User: The target is the bacterial nucleoid-associated protein DC005_00350.

Target sequence: MADPHPLQGLLRQAQEMQKRLKALQEEAARERVEGSAGGGLVRVIATAGQEIVQLQIDPSLIDPADPELLADLIASACNDALRKGRDLLQAKMGSATSGLDLSKLTSLFGG

Starting minibinder: SEEELEEEIEELEEQLERVREFRRMYSRFMDNLRELARKYVKDPEEREKYIKKIDEIERNVNEILDGMEANIRRRKRLLQ

The predicted pose of the binder on its target:
Amino acid sequence: MADPHPLQGLLRQAQEMQKRLKALQEEAARERVEGSAGGGLVRVIATAGQEIVQLQIDPSLIDPADPELLADLIASACNDALRKGRDLLQAKMGSATSGLDLSKLTSLFGG
Amino acid sequence: SEEELEEEIEELEEQLERVREFRRMYSRFMDNLRELARKYVKDPEEREKYIKKIDEIERNVNEILDGMEANIRRRKRLLQ
């Protein structure tokens, strides 16, 4: 397969750069955060990618006579954790600018 | 302290400029690929496949860069 110009090789380089940026985004999305409600009676661990990992519920909240309080605090803690995850992902992606490989781009244009 | 805020703002400005420079250089690289495709790929159907692929790659990269830039700008506003 003789290619009289470097199009396919350069296209592959462009795709590799895209994949590296996507990998940085995915790594940031795996970071964990903790949300809470009720002064800490419900604690939630989530990822920056919006996945709930764990719920921790204080046994004092487990009361058949008042299930609405527990449900409200769970929802509040989950929303708190997911919001913190969004903020963390945004901060991590902003500070990951060192992963932008300007020298690679310069070398692809040559001099 | 005011000194710490100034340093953080300066760092955010450097990050923003790095994203902008990368976007400019990557866009020029994509334009070069389009030029190569138009010049050296003779079959119109194959040429269009290359152009569409290049457009897709650039769109995906720009989406990531847009997110980075928006976050840096938001953090900078919160400090000012």

Advisor: Every structure and binding effect described here is a computational prediction, not a measurement.

User: The first candidate changes the binder's R to E at position 18, A to V at 37 and K to E at 53. What happens?

Advisor: It is predicted to impair binding severely. Binder R18 originally hydrogen-bonds to the backbone of target T97 and L100, which shorter, negative glutamate probably cannot reproduce. The candidate has no reliable modelled placement, though, so the cause is uncertain. The starting design stays.

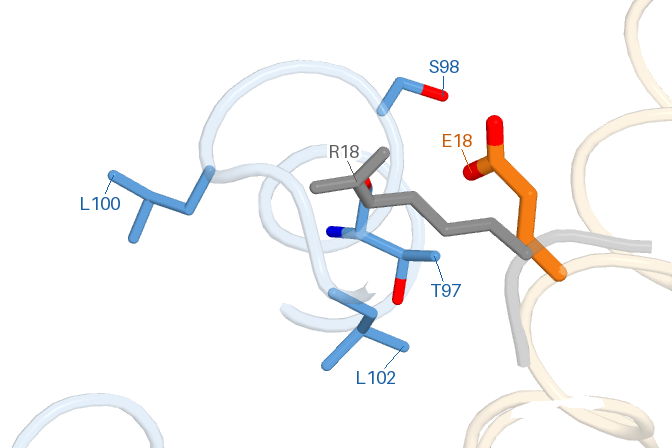
R to E at binder position 18, near target T97, L100 and L102, with the old side chain gray, the new one orange and target residues blue. Dashes in these pictures mark polar contacts in a single prediction; some don't hold up in repeat predictions, and the text doesn't count them.

User: What about Q to E at position 15, R to E at 18 and L to V at 36?

Advisor: These mutations are expected to hurt. Binder E15 hydrogen-bonds to target Q90 and V36 meets target L7, but E18 loses arginine's backbone bonds and only grazes target L102 and S103. That loss may outweigh the gains, and nothing is kept.

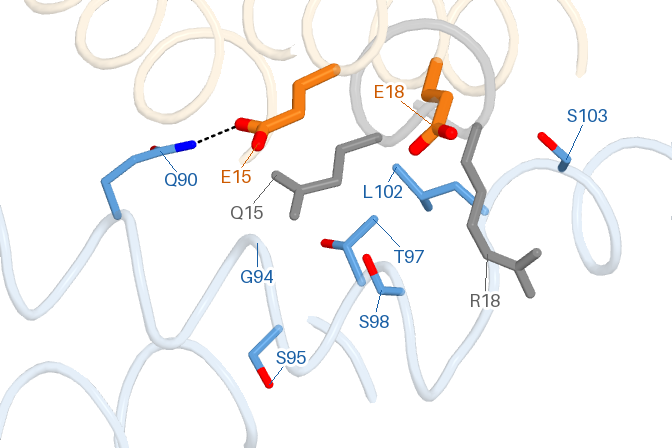
Q to E at binder position 15 and R to E at 18, with target Q90, T97 and L102.

User: And V to I at position 19 with L to E at 78?

Advisor: This pair is predicted to improve binding, making it the best design so far. The contacts don't readily say why: binder I19 keeps target T97 but loses L100, and binder E78 sits near the like charge of target D87. New hydrogen bonds elsewhere may contribute, from binder Q15 to target Q90 and from binder R74 to the backbone of target R86.

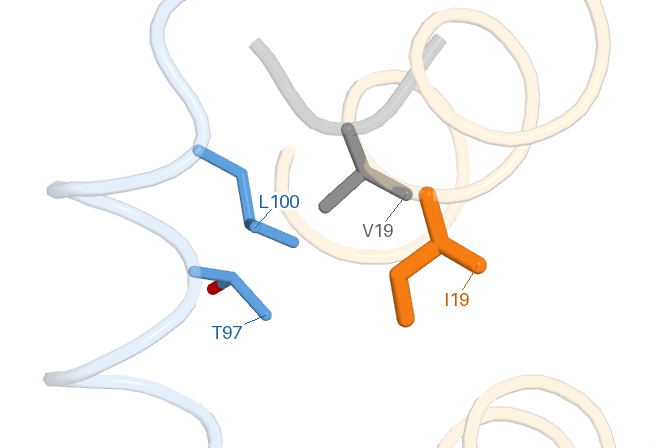
V to I at binder position 19, beside target T97 and L100.

User: On that design, what do M to E at position 25, Y to F at 26 and K to L at 53 do?

Advisor: Predicted binding is essentially unchanged, so they are not kept. On the first helix, binder E25 loses target L105, while F26 trades tyrosine's hydrogen bond to the backbone of target A14 for nonpolar contact there. Binder L53 meets target L11 as lysine does. The methionine and the tyrosine hydroxyl both appear dispensable.

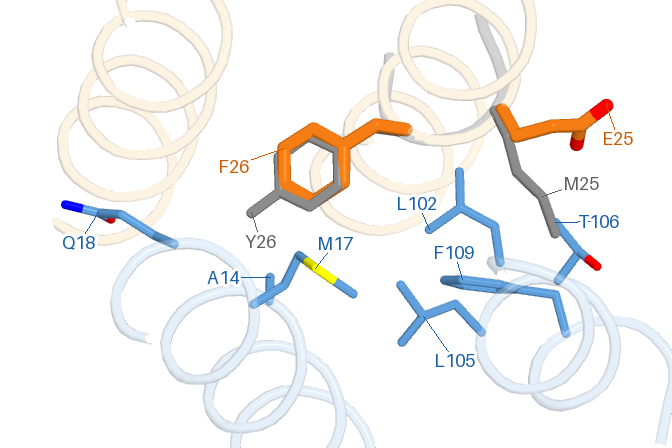
M to E at binder position 25 and Y to F at 26, with target A14, M17, L102 and L105.

User: How about L to S at position 12, I to S at 57 and N to I at 71?

Advisor: Expect these to hurt binding. Binder S57, on the second helix, hydrogen-bonds to target Q18 but gives up isoleucine's contact with target L11 and Q15, and binder S12 barely reaches target Q90. Binder I71 settles against target L89, Q90 and M93, yet the nonpolar surface lost with the serines plausibly matters more. The candidate is dropped.

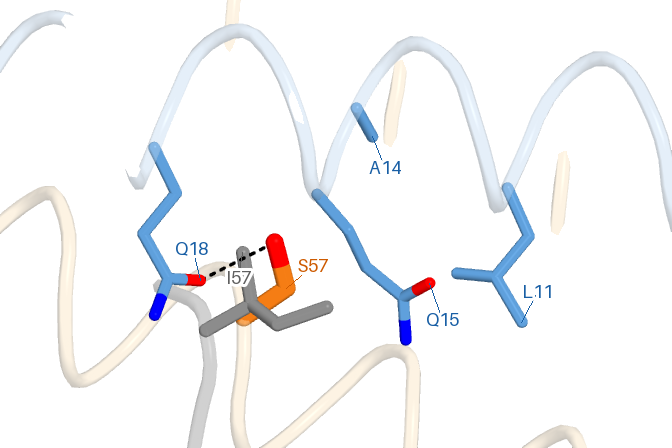
I to S at binder position 57, among target L11, Q15 and Q18.

User: Suppose we change Q to Y at position 15, Y to T at 50 and V to L at 61.

Advisor: That is predicted to impair binding greatly, and it is set aside. No trustworthy complex emerges to show new contacts. In the best design so far, binder Y50 lies against target L7, Q8 and L11 and hydrogen-bonds to Q8, a span threonine is probably too small to cover. The larger residues at binder 15 and 61 could also interfere.

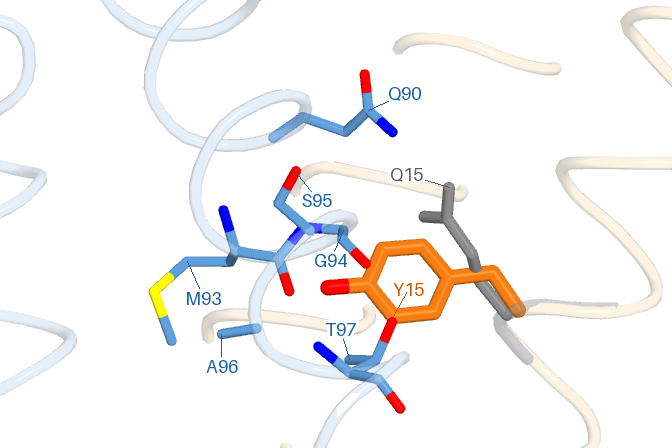
Q to Y at binder position 15, laid onto the earlier design's pose, near target Q90, G94 and T97.

User: What if Q to Y at position 15 comes with R to Q at 74?

Advisor: The pair is expected to hurt and isn't carried forward. Binder Y15 rests on target S95 and T97, without glutamine's hydrogen bond to target Q90. Neutral Q74 on the binder loses arginine's salt bridge to target D87 and its bond to the backbone of target R86. Either loss could be responsible.

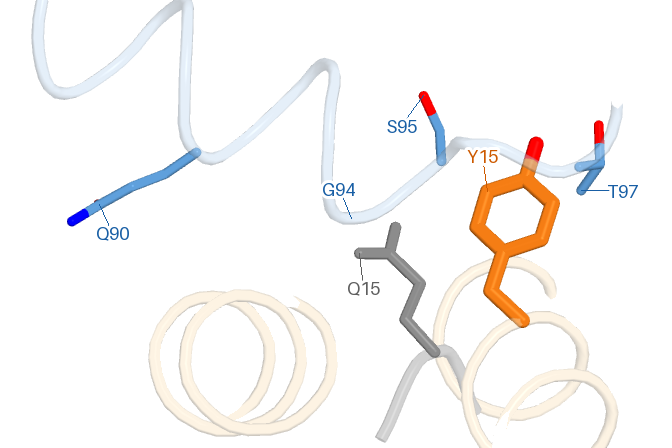
Q to Y at binder position 15, with target Q90, S95 and T97.

User: Next is Y to N at position 40, N to Q at 60, I to W at 64 and E to Y at 78.

Advisor: The predicted result is a large loss of binding, so these are discarded. Before the change, binder Y40 touches target H5, N60 touches target Q18, and I64 fits against target L21, K22 and Q25. Tryptophan may be too bulky there, but with no dependable model of the complex, that remains a guess.

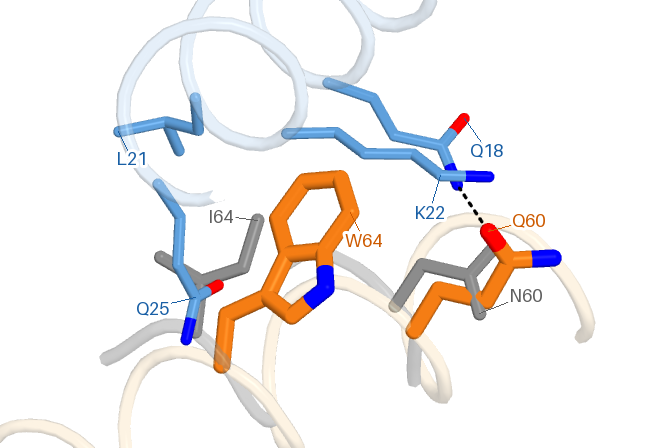
N to Q at binder position 60 and I to W at 64, near target Q18, L21, K22 and Q25.

User: What follows from F to Y at position 22 and A to E at 37?

Advisor: Together they are predicted to impair binding, and neither stays. Binder Y22 keeps phenylalanine's contacts with target M17, L21, L100 and L105 and adds L102, while binder E37 meets target L7. Binder Y26 loses target M17. Both mutations put polar groups beside greasy side chains, where shedding water may be costly.

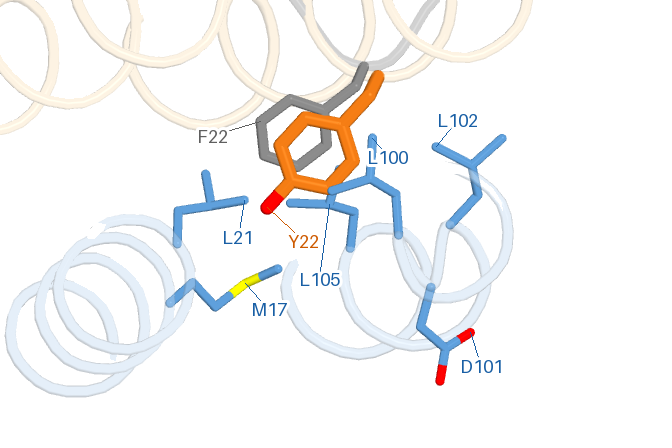
F to Y at binder position 22, among target M17, L21, L100 and L105.

User: And R to F at position 18, V to L at 41 and R to L at 74?

Advisor: They are expected to hurt badly and are rejected. Binder F18 touches target T97 and L102, L41 in the loop reaches target L7, and L74 rests on target R86. However, the arginines' backbone bonds and the salt bridge to target D87 vanish, as does the bond from binder Y50 to target Q8. Nonpolar contact seems a poor substitute here.

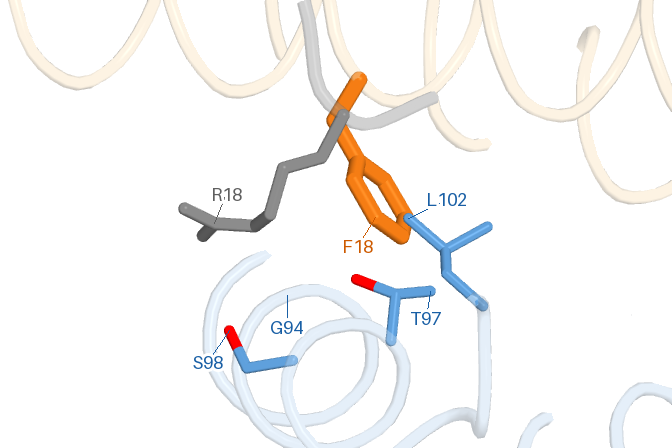
R to F at binder position 18, beside target T97 and L102.

User: Consider Q to R at position 15, R to T at 18, V to A at 61 and I to V at 72.

Advisor: This candidate is predicted to impair binding sharply. Binder R15 and T18 touch target T97, but the hydrogen bonds from both positions are gone. Binder A61 no longer reaches target L21, and V72 has no lasting contact. Shorter side chains probably leave the interface underfilled. The best design so far stands.

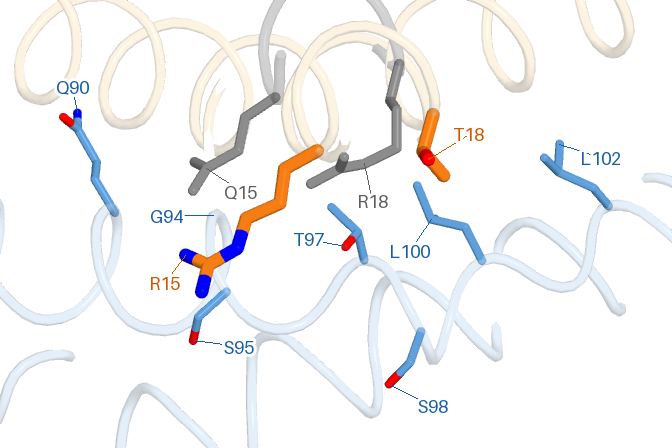
Q to R at binder position 15 and R to T at 18, with target Q90, G94 and T97.

User: What about R to M at position 18, I to T at 19, Y to I at 50 and R to Q at 74?

Advisor: A steep drop in binding is predicted, so none is kept. Binder I50 loses all of tyrosine's contacts, and binder L33, K53 and I57 come away from target L7 or L11, suggesting that this end of the interface loosens. Meanwhile, binder M18 loses the bond to target T97, T19 only brushes that residue, and Q74 lacks the salt bridge.

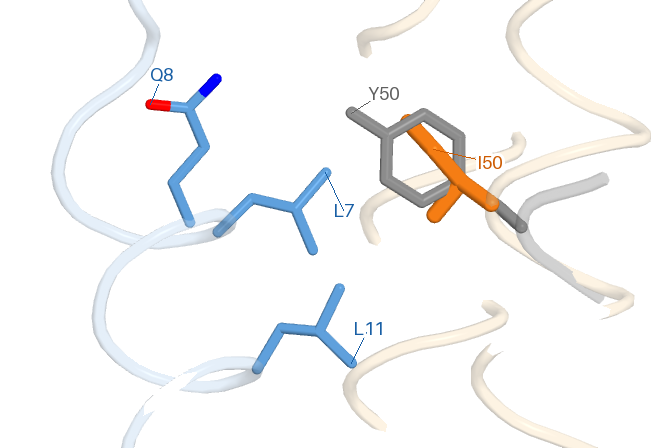
Y to I at binder position 50, near target L7, Q8 and L11.

User: How do N to Y at position 60 and M to Y at 68 fare?

Advisor: They are expected to hurt considerably and are left behind. Binder N60 normally meets target Q18, and flexible M68 lies against target M93 and T97. Rigid rings may not fit these spaces, although the candidate's placement is too uncertain to show a clash.

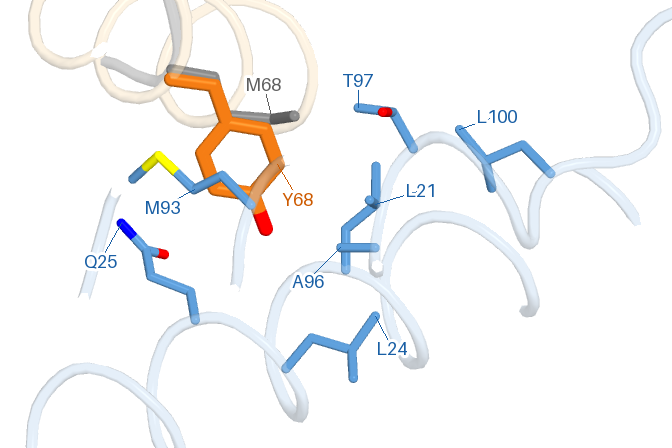
M to Y at binder position 68, near target L21, M93 and T97.

User: Now take L to M at position 36, R to K at 59 and N to L at 71.

Advisor: These are predicted to improve binding, and the candidate becomes the best design so far. Binder M36 lies snugly against target H5, P6, L7 and L10, where leucine makes only glancing contact. Binder L71 fits against target L89, Q90 and M93, a largely nonpolar patch that asparagine hardly uses. Binder K59 has no steady contact. Better filling at both sites is a plausible explanation, and the gain comes even though binder R74 loses its salt bridge.

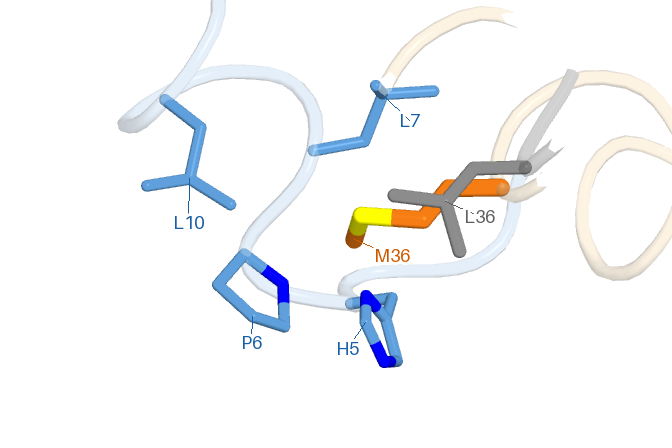
L to M at binder position 36, with target H5, P6, L7 and L10.

User: From there, what about I to V at position 19, Y to F at 26, M to L at 36 and L to N at 71?

Advisor: This set is expected to hurt, so it is dropped. Binder F26 loses the bond to target A14, a loss tolerated earlier. The other mutations restore starting residues, and binder V19, L36 and N71 only skim the target. That supports the value of I19, M36 and L71 as a group.

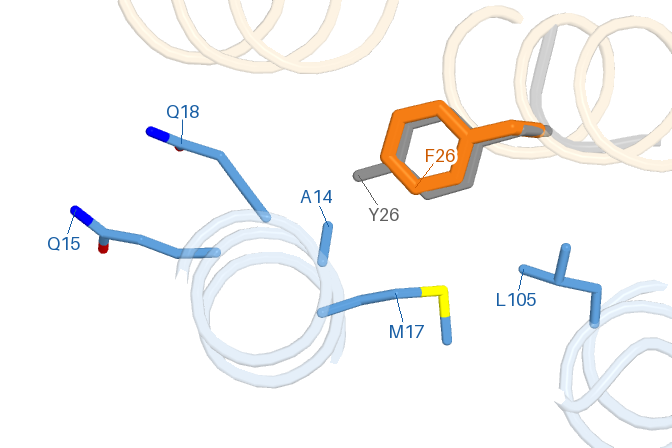
Y to F at binder position 26, near target A14, M17 and L105.

User: And I to W at position 64 with R to T at 75?

Advisor: The pair is predicted to impair binding heavily and is not adopted. Binder W64 actually adds hydrogen bonds to target Q25 and the backbone of L21, and reaches target M93 and A96, while binder T75 still touches target Q90. But binder Q15 loses target G94 and T97. The large ring may shift the fit, though the contacts don't explain so large a penalty.

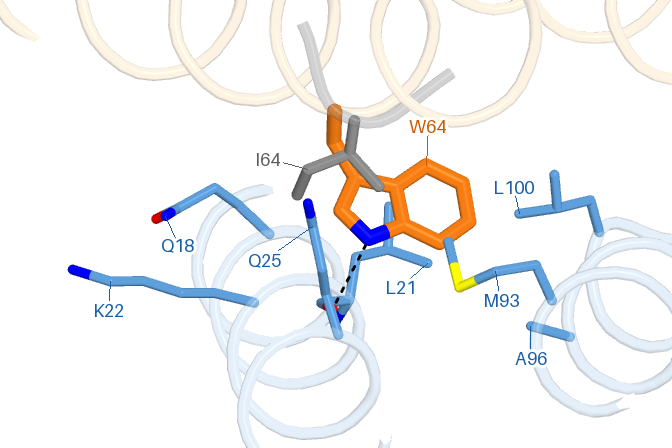
I to W at binder position 64, among target L21, Q25, M93 and A96.

User: What do M to E at position 25, Y to F at 26, R to E at 28 and M to A at 68 give?

Advisor: They are expected to make little difference, and the best design so far remains. Binder E25 and E28 let go of target F109, F26 shifts to target L102, and A68 only grazes target M93 and T97. Binder M36 picks up target F109, perhaps compensating. The lost contacts seem to carry little weight.

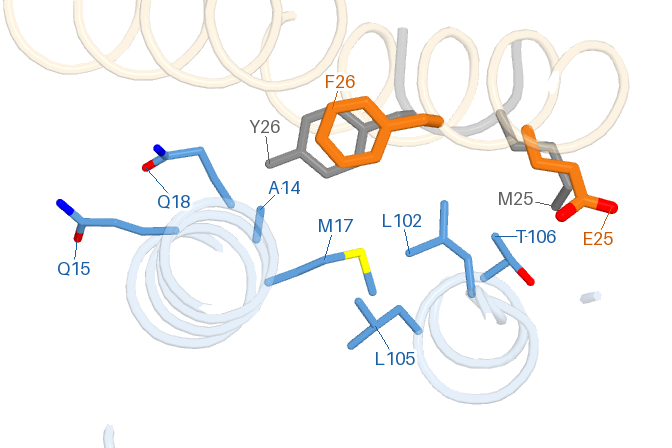
M to E at binder position 25 and Y to F at 26, with target A14, L102 and L105.

User: What about M to E at position 25, Y to F at 26, K to E at 53 and G to F at 67?

Advisor: This combination is predicted to improve binding and is kept. Where glycine offers no side chain, binder F67 reaches target Q25, L89 and M93. Binder E53 keeps target L11 and adds a hydrogen bond to target Q15. Binder E25 and F26 touch less than their predecessors, meeting just target L102 and A14 respectively. Since that pair appears in two neutral candidates, F67, E53 or both probably supply the gain.

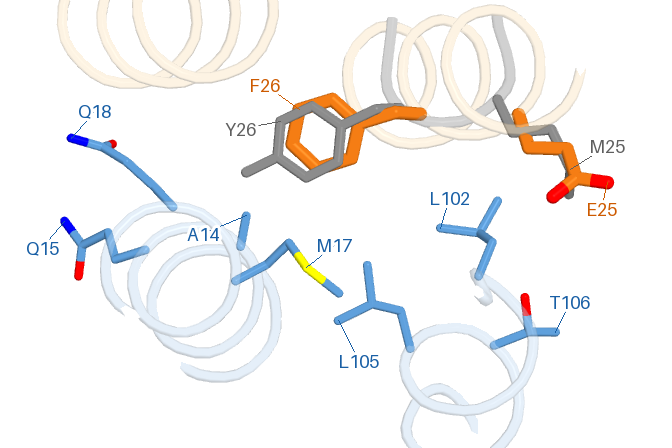
M to E at binder position 25 and Y to F at 26, with target A14, M17, L102 and L105.

User: Which design is best overall?

Advisor: That last candidate, which is predicted to bind far better than the start and has a confidently modelled interface. It carries the new binder residues I19, E25, F26, M36, E53, K59, F67, L71 and E78.

Its sequence: SEEELEEEIEELEEQLERIREFRREFSRFMDNLREMARKYVKDPEEREKYIKEIDEIEKNVNEILDFMEALIRRRKRELQ

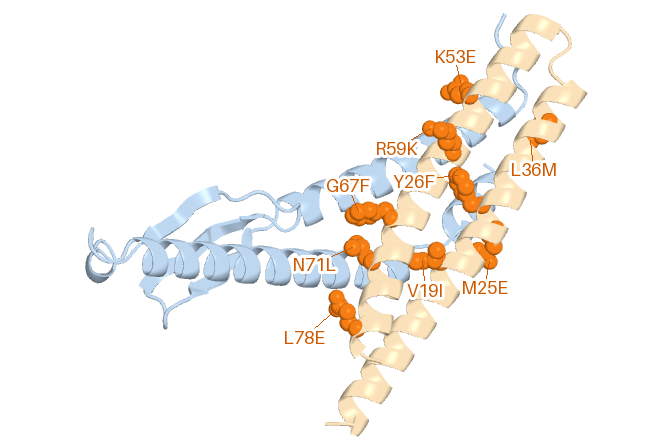
The final complex, with the target pale blue, the binder pale orange and side chains that differ from the start as orange spheres.

User: So what does this target want from a binder?

Advisor: The predictions favor broad nonpolar coverage from both binder helices, though mutations come in groups and individual credit is inferred. Binder F29, L33, M36, Y50 and I57 cover the stretch around target L7, L10, L11 and A14, with a long, flexible side chain suiting 36 and a hydrogen-bonding aromatic suiting 50. Binder F22 meets target M17 and L100, and a medium-sized I64 meets target L21. Hydrophobic F67 and L71 fill the patch at target L89 and M93.

Among the binder's polar residues, the predictions favor Q15 and R18 beside target G94 and T97, and R74 near target R86, since every candidate replacing one fares worse. E53 can hydrogen-bond to target Q15, while binder positions 25 and 26 are more forgiving.

Changes to avoid, judging by the predicted losses they accompany, are smaller residues at binder 50, 57 and 61, tryptophan at 64, tyrosine at 60 and 68, and polar groups at 22 and 37.